Q: The target is a Rieske domain-containing protein from Clupeocephala, possibly a single domain of it: MTAHSSKTVLSLDSEAVLSLKDGINFKKSPDDAKCYIIYKENGELKACKNQCKHQGGLFIKDIEDLDGRTVRCTKHFWKLNVSTMQYVNPPDSFTQDELVPSSSCPFLWPSKSDMRNTV

The starting design is a 91-residue minibinder: QSSGGAAAGAGHLTIPVSEALRRMDIIRERIERFDSFSERDKDRFLKRAVRFLYRNGIATDEDLQDMIVAEDAAELRQAFDVMRADFERNQ

Computed backbone of the complex, before any changes:
């Protein structure tokens, strides 16, 4: 057996994969029942928790961002660019922790301890 | 248990329960037309609904997560109805 199956924080089943749009997607992980943000661009995926680093507020799409790259926290309106994982408001002091996908499955994100220090 | 009592003391609900329910009826009616909205109007509707429910203390974070992940009217309706049932139960 492999360590990948024992320590997943986010996985997408085939229905979830088929439903992904270009840009910002919100998905609930079956593993912990928590919301995640999945950003799709040019066939590549980036993912992070839907949890603001400030005080844990939920993000929703920023309707003022016409490029579809930004989410805004519902508590204190911190703004995160999910294409870069950089907070825009407040600027440049914070990043969101990006999930790193399994090398064998791009739709499966193991915990950091399960990354096995791949270097 | 005490989290429900703390919510009653927290003052998050700043409008009468009957008014909250009436405005939630308006939101619920709009959800029936959600699939006909443009993508921008879907985002605008969701922003306004989530803001109203959050700011008035009507929805829990868990309820809002289910609304945020909803992709069509059927899913959004289900998430909203669960949230409303939770709200009514705690009154």
């Amino acid at each position: 057996m492999t360590a990948h199956s024992s320590k997943t924080v986010l996985s997408l089943d085939s229905e979830a994969v088929l439903s992904l749009k270009d840009g910002i997607n919100f998905k609930k992980s079956p593993d912990d029942a928590k919301c995640y943000i999945i950003y799709k661009e040019n066939g590549e995926l980036k993912a992070c928790k839907n949890q603001c680093k400030h005080q844990g507020g939920l993000f929703i799409k920023d309707i003022e961002d016409l490029d579809g790259r930004t989410v805004r926290c519902t508590k204190h309106f911190w703004k995160l660019n999910v294409s870069t994982m950089q907070y825009v408001n407040p600027p440049d002091s914070f990043t969101q922790d990006e999930l790193v996908p399994s090398s064998s499955c791009p739709f499966l994100w193991p915990s950091k301890s399960d990354m096995r220090n791949t270097v | 248990q005490s989290s429900g009592g703390a919510a009653a003391g927290a003052g998050h609900l700043t409008i009468p329960v009957s008014e909250a329910l009436r405005r939630m009826d308006i939101i619920r009616e709009r959800i029936e037309r959600f699939d006909s909205f443009s993508e921008r109007d879907k985002d605008r509707f969701l922003k306004r609904a989530v803001r109203f429910l959050y700011r008035n203390g009507i929805a829990t974070d868990e309820d809002l997560q289910d609304m945020i992940v909803a992709e069509d009217a059927a899913e959004l309706r289900q998430a909203f109805d669960v949230m409303r049932a939770d709200f009514e139960r705690n009154q």

Where do they meet?

A: The binder's second and third helices cover target strands and loops, where hydrophobic Phe26, Leu58 and Ile60 lie among lysines. All structures and binding effects here are inferred by computation, not observed. Each candidate carries mutations in the binder and is compared with the incumbent, the best design up to that point.

Q: What comes of glutamate 39 to aspartate, aspartate 61 to proline and glutamine 65 to glycine?

A: Glu39 forms a salt bridge with target Lys21. Asp61 grazes target Leu58, while Gln65 rests against target Leu58 and Cys35, hydrogen-bonding to the latter's backbone. The candidate is far inferior by the score, with no reliable binding mode. Proline and glycine may destabilize the third helix, and glycine cannot supply that side-chain hydrogen bond.

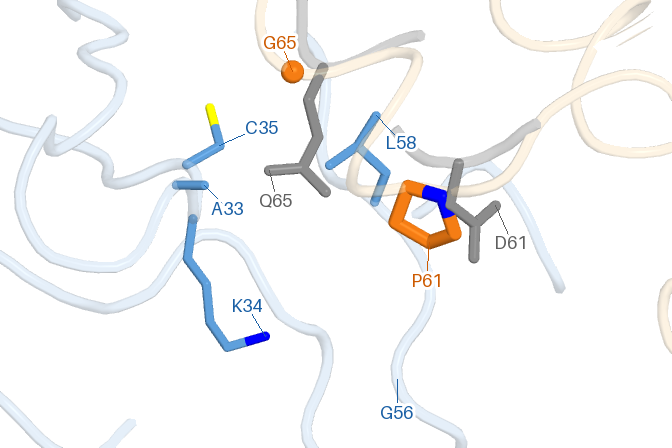
Glutamine 65 to glycine and aspartate 61 to proline near target Cys35 and Leu58, with old side chains gray, new ones orange and target residues blue. The close-ups each come from a single predicted structure, whose polar contacts are dashed; only those that persist from model to model count as bonds in the text.

Q: And aspartate 43 to alanine with leucine 64 to alanine?

A: Asp43, in the second helix, lies against target Lys61 and pairs with its charge; Leu64, in the third, brushes target Leu58. By the score, this is far inferior. The binder's placement becomes uncertain, perhaps because alanine offers the lysine no negative charge, though trimming Leu64 could also matter.

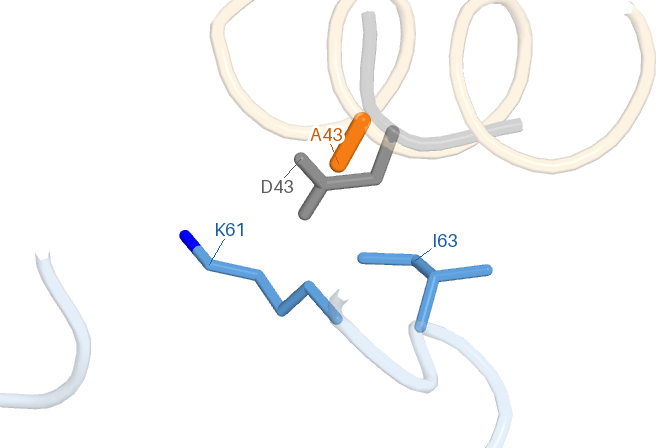
Aspartate 43 to alanine beside target Lys61 and Ile63.

Q: What about leucine 64 to alanine, glutamine 65 to phenylalanine and isoleucine 68 to threonine?

A: Alongside the Leu64 and Gln65 contacts, Ile68 nestles against target Phe26, Leu58 and Ile60. The result is far inferior by the score and cannot be positioned reliably. Threonine is probably too small and polar for that oily patch, and phenylalanine cannot replace glutamine's hydrogen bond.

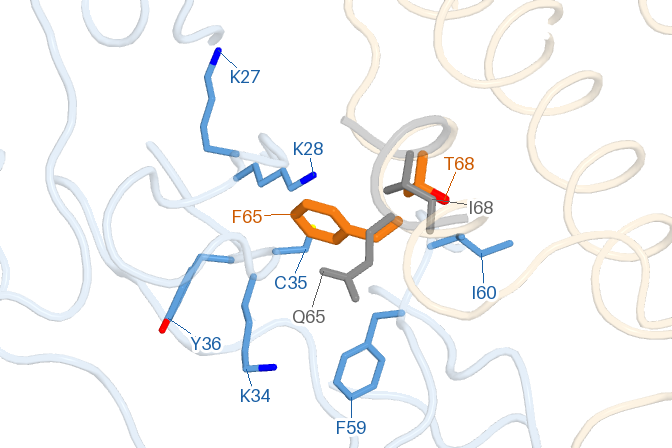
Glutamine 65 to phenylalanine and isoleucine 68 to threonine, overlaid on the incumbent's pose near target Cys35 and Ile60.

Q: How do aspartate 61 to leucine, valine 69 to glutamine and glutamate 71 to asparagine fare?

A: Asp61 is peripheral, but Val69 sits against target Phe26, Lys27 and Lys28, and Glu71, in the following loop, makes a salt bridge with that Lys27. The score rates the trio far inferior. No dependable complex emerges, plausibly because a hydrophobic contact and a charge pair are disturbed together.

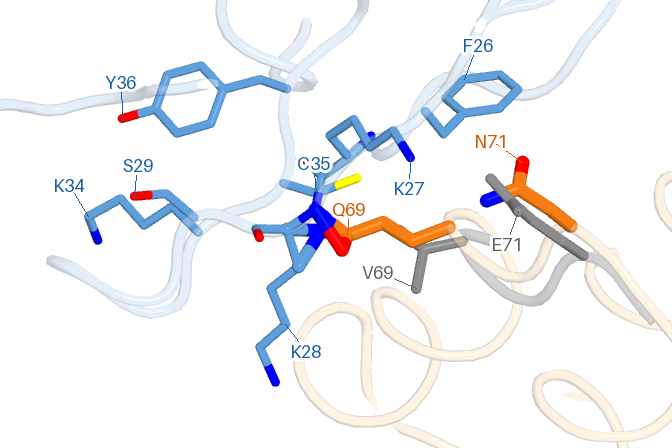
Valine 69 to glutamine and glutamate 71 to asparagine near target Phe26, Lys27 and Lys28.

Q: Suppose the mutations are aspartate 43 to glutamine, leucine 64 to glutamate and glutamate 71 to leucine?

A: Asp43 and Glu71 pair with target Lys61 and Lys27, and Leu64 skims target Leu58. This candidate is far inferior by the score, its docking unresolved. Both lysines lose their acidic partners, and a new charge beside a hydrophobic residue seems poor compensation.

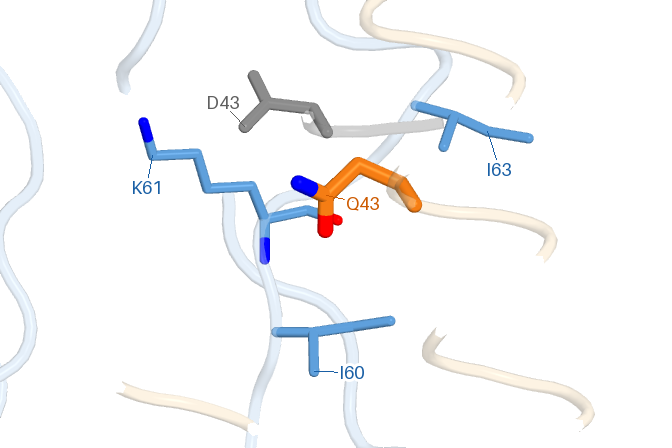
Aspartate 43 to glutamine near target Ile60, Lys61 and Ile63.

Q: What of aspartate 43 to leucine with glutamine 65 to glutamate?

A: The originals engage target Lys61 and the backbone of target Cys35, respectively. Far inferior is the verdict by the score, and the orientation is in doubt. Leucine cannot form a salt bridge. Glutamate keeps glutamine's shape but lacks its amide hydrogens, which would matter if the backbone partner is a carbonyl.

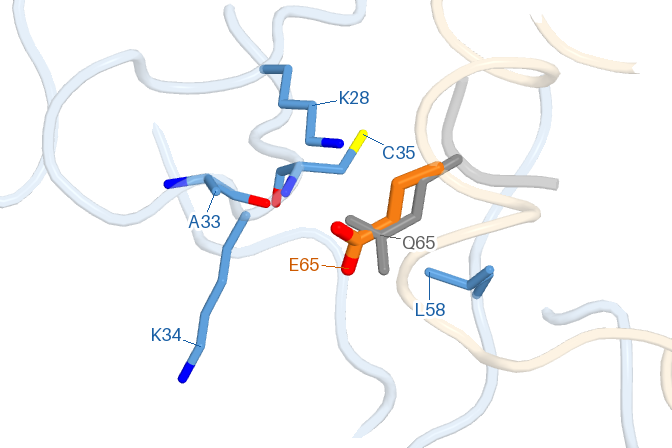
Glutamine 65 to glutamate near target Lys34, Cys35 and Leu58.

Q: And aspartate 43 to phenylalanine, aspartate 61 to tryptophan and glutamate 71 to leucine?

A: These acids meet target Lys61, the edge of target Leu58 and target Lys27, in that order. Replacing them proves far inferior by the score. No convincing interface forms, suggesting that hydrophobic bulk does not substitute for charge pairing here.

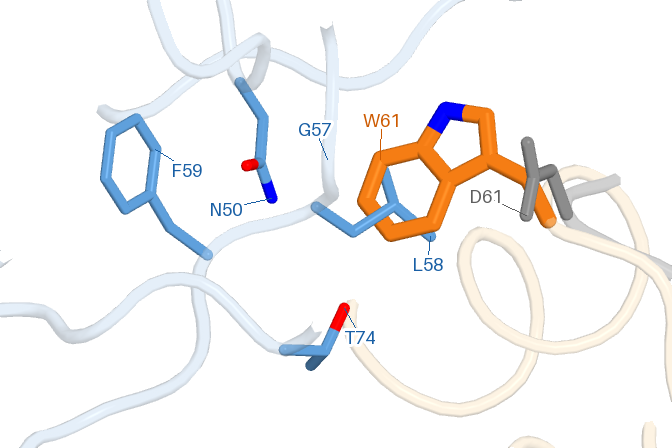
Aspartate 61 to tryptophan, overlaid on the incumbent's pose near target Gly57 and Leu58.

Q: How does tyrosine 54 to leucine with isoleucine 68 to methionine do?

A: Tyr54, in the second helix, leans on target Lys75, and Ile68 covers the hydrophobic patch. The pair is inferior by the score. Met68 still reaches target Phe26, Leu58 and Ile60, while Leu54 meets target Thr74 instead of Lys75, and binder Asp61 gains contact with target Gly57. Losing an aromatic face against the lysine may be the cost, although methionine's flexibility could contribute.

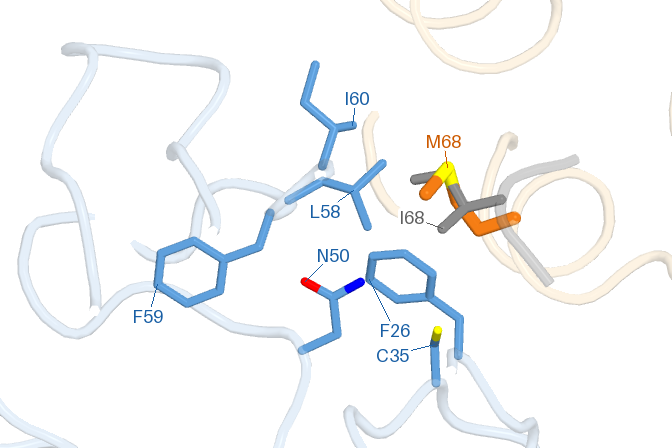
Isoleucine 68 to methionine among target Phe26, Leu58 and Ile60.

Q: What about aspartate 43 to asparagine with isoleucine 68 to leucine?

A: Asp43 pairs with target Lys61, and Ile68 fits against target Phe26, Leu58 and Ile60. By the score the candidate is far inferior, and it has no trustworthy placement. Both swaps preserve size, so the lost charge or the altered branching may be responsible.

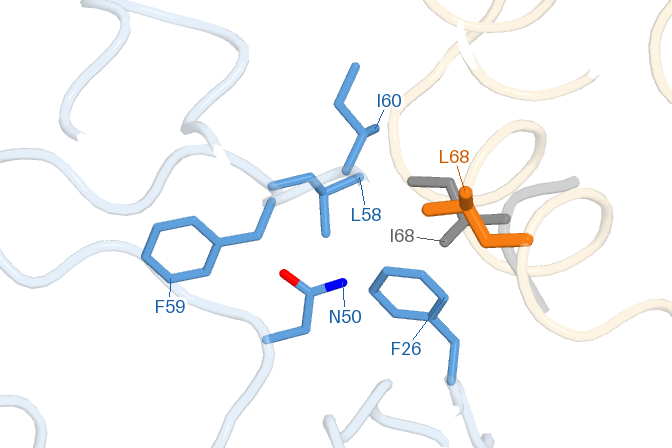
Isoleucine 68 to leucine near target Phe26, Leu58 and Ile60.

Q: And aspartate 43 to serine, tyrosine 54 to leucine and aspartate 61 to histidine?

A: The old side chains touch target Lys61, Lys75 and, lightly, Leu58. This combination comes out far inferior by the score, without a settled binding mode. The earlier Leu54 candidate still docks, so suspicion falls more on the two lost aspartates.

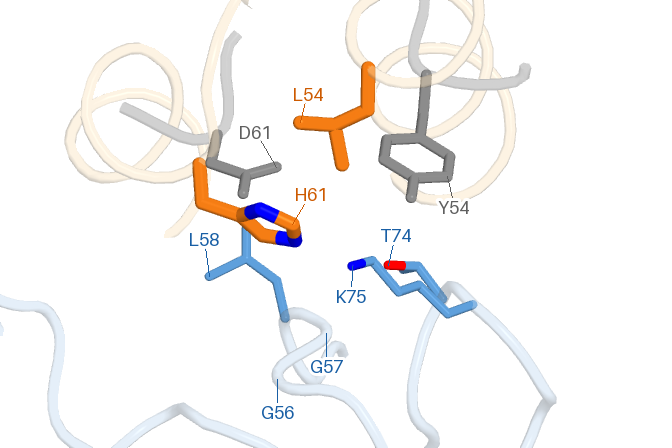
Aspartate 61 to histidine and tyrosine 54 to leucine near target Leu58, Thr74 and Lys75.

Q: What follows from aspartate 61 to proline, leucine 64 to tyrosine and glutamate 71 to lysine?

A: Asp61 and Leu64 only graze target Leu58, whereas Glu71 pairs with target Lys27. The score places this far below the incumbent, and the complex is poorly defined. Lysine at 71 would probably repel its former partner, and tyrosine may crowd the interface.

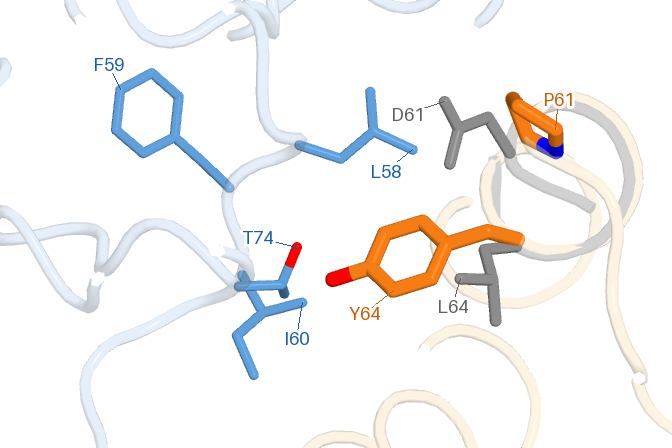
Leucine 64 to tyrosine and aspartate 61 to proline near target Leu58 and Phe59.

Q: How about glutamate 39 to leucine, aspartate 61 to glutamate and glutamate 71 to tryptophan?

A: Glu39 and Glu71 form salt bridges with target Lys21 and Lys27, and Asp61 skirts target Leu58. The outcome is far inferior by the score, with no credible docking. Removing both bridges seems a likelier cause than lengthening a peripheral acid.

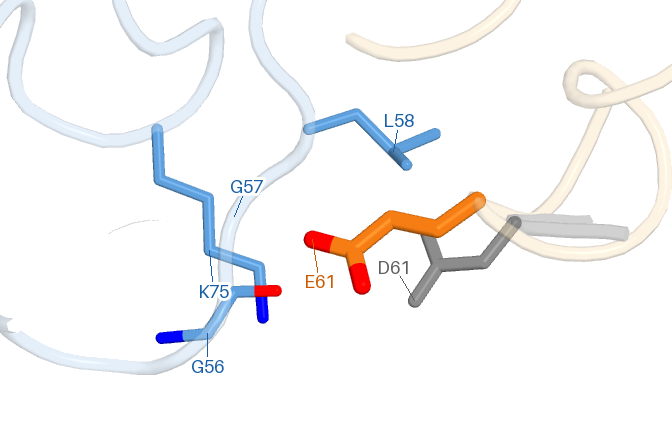
Aspartate 61 to glutamate, overlaid on the incumbent's pose near target Gly57, Leu58 and Lys75.

Q: What of aspartate 43 to glutamate with glutamate 71 to aspartate?

A: Their partners are target Lys61 and Lys27. This exchange is far inferior by the score and leaves the binder's position unclear. Both charges survive, so reach and geometry apparently matter at one or both sites.

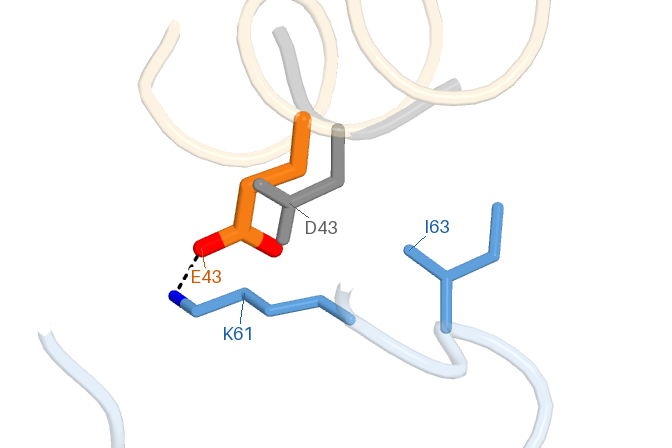
Aspartate 43 to glutamate beside target Lys61 and Ile63.

Q: And tyrosine 54 to leucine with valine 69 to isoleucine?

A: Tyr54 contacts target Lys75; Val69 contacts target Phe26, Lys27 and Lys28. The candidate is inferior by the score. Ile69 keeps the same neighbours, but Leu54 leaves Lys75 and just brushes target Thr74. Every Leu54 candidate loses ground, which points to the tyrosine's value without isolating it.

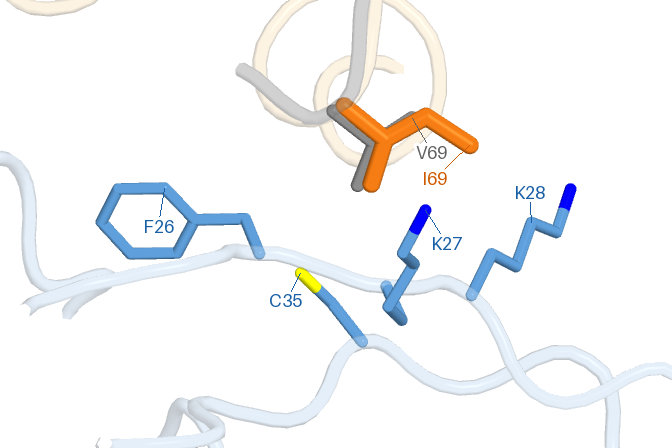
Valine 69 to isoleucine against target Phe26, Lys27 and Lys28.

Q: What happens with glutamate 39 to glutamine and aspartate 43 to asparagine?

A: These second-helix acids pair with target Lys21 and Lys61. By the score, the amide version is far inferior, and no arrangement is predicted with confidence. Shape is nearly unchanged, so the missing negative charges are the likely cause.

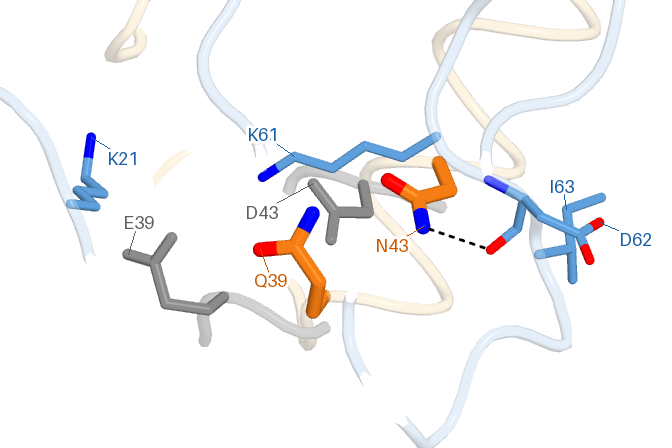
Aspartate 43 to asparagine and glutamate 39 to glutamine near target Lys21 and Lys61.

Q: How about isoleucine 31 to valine, lysine 47 to arginine and aspartate 72 to threonine?

A: Lys47, in the second helix, lies across target Ile60 and Ile63. Ile31, in the first helix, and Asp72, in a loop, have no lasting target contact. The candidate is superior by the score and becomes the incumbent, carrying all three mutations forward. Val31 and Thr72 remain uninvolved, while Arg47 keeps both isoleucine contacts but nears the like charge of target Arg72. Its broader side chain may cover the isoleucines better, though no mutation can be credited individually.

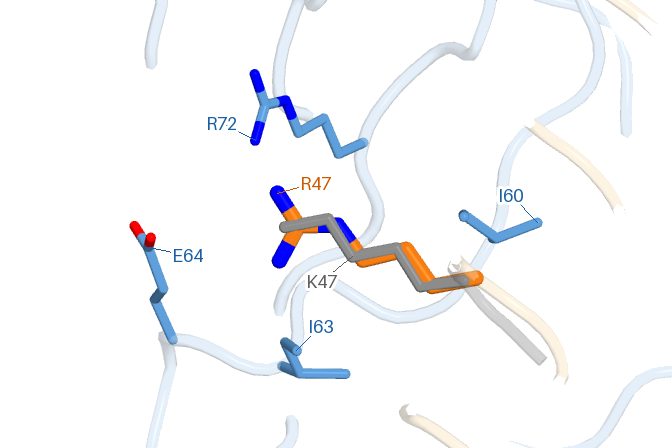
Lysine 47 to arginine near target Ile60, Ile63 and Arg72.

Q: And alanine 10 to glycine with arginine 48 to tyrosine?

A: Neither Ala10, in a loop, nor Arg48, in the second helix, touches the target consistently. The score finds this pair superior to the new incumbent, so both are kept. The replacements make no persistent contact either, leaving the gain unexplained by contacts; an effect on the binder's own fold is possible.

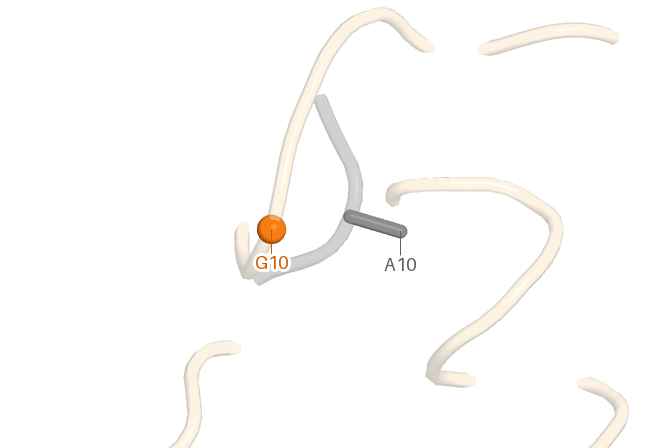
Alanine 10 to glycine, with no target residue close enough to be drawn.

Q: Which design is best overall?

A: That candidate, combining Gly10, Val31, Arg47, Tyr48 and Thr72: QSSGGAAAGGGHLTIPVSEALRRMDIIRERVERFDSFSERDKDRFLRYAVRFLYRNGIATDEDLQDMIVAETAAELRQAFDVMRADFERNQ

It is far superior to the start by the score, with a confidently predicted interface. The starting salt bridges persist, and unmutated binder residues add contacts. Arg40 hydrogen-bonds to the backbone of target Ile63, and Arg55 to that of target Lys75. Arg51 and Arg55 rest against target Phe77, and Val69 also reaches target Cys35.

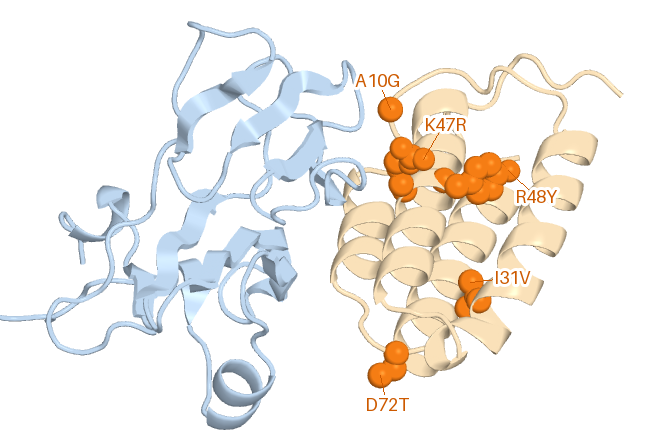
The final complex, with the target pale blue, the binder pale orange and side chains that differ from the start as orange spheres.

Q: What does this target want from a binder?

A: The predictions favor acids placed to meet its lysines: binder Glu39, Asp43, Asp66 and Glu71 opposite target Lys21, Lys61, Lys28 and Lys27. Between them, they favor branched hydrophobic Ile68 and Val69 around target Phe26, and the Gln65 amide at the backbone of target Cys35. Along the second helix, they favor aromatic Tyr54 against target Lys75, and arginines at 40, 47, 51 and 55 for packing and backbone hydrogen bonds.

They argue against neutralizing, reversing or resizing the acids at 39, 43 and 71, putting polar residues at 68 or 69, or introducing proline or glycine into the third helix. Since mutations always come in groups, each single-position preference remains an inference.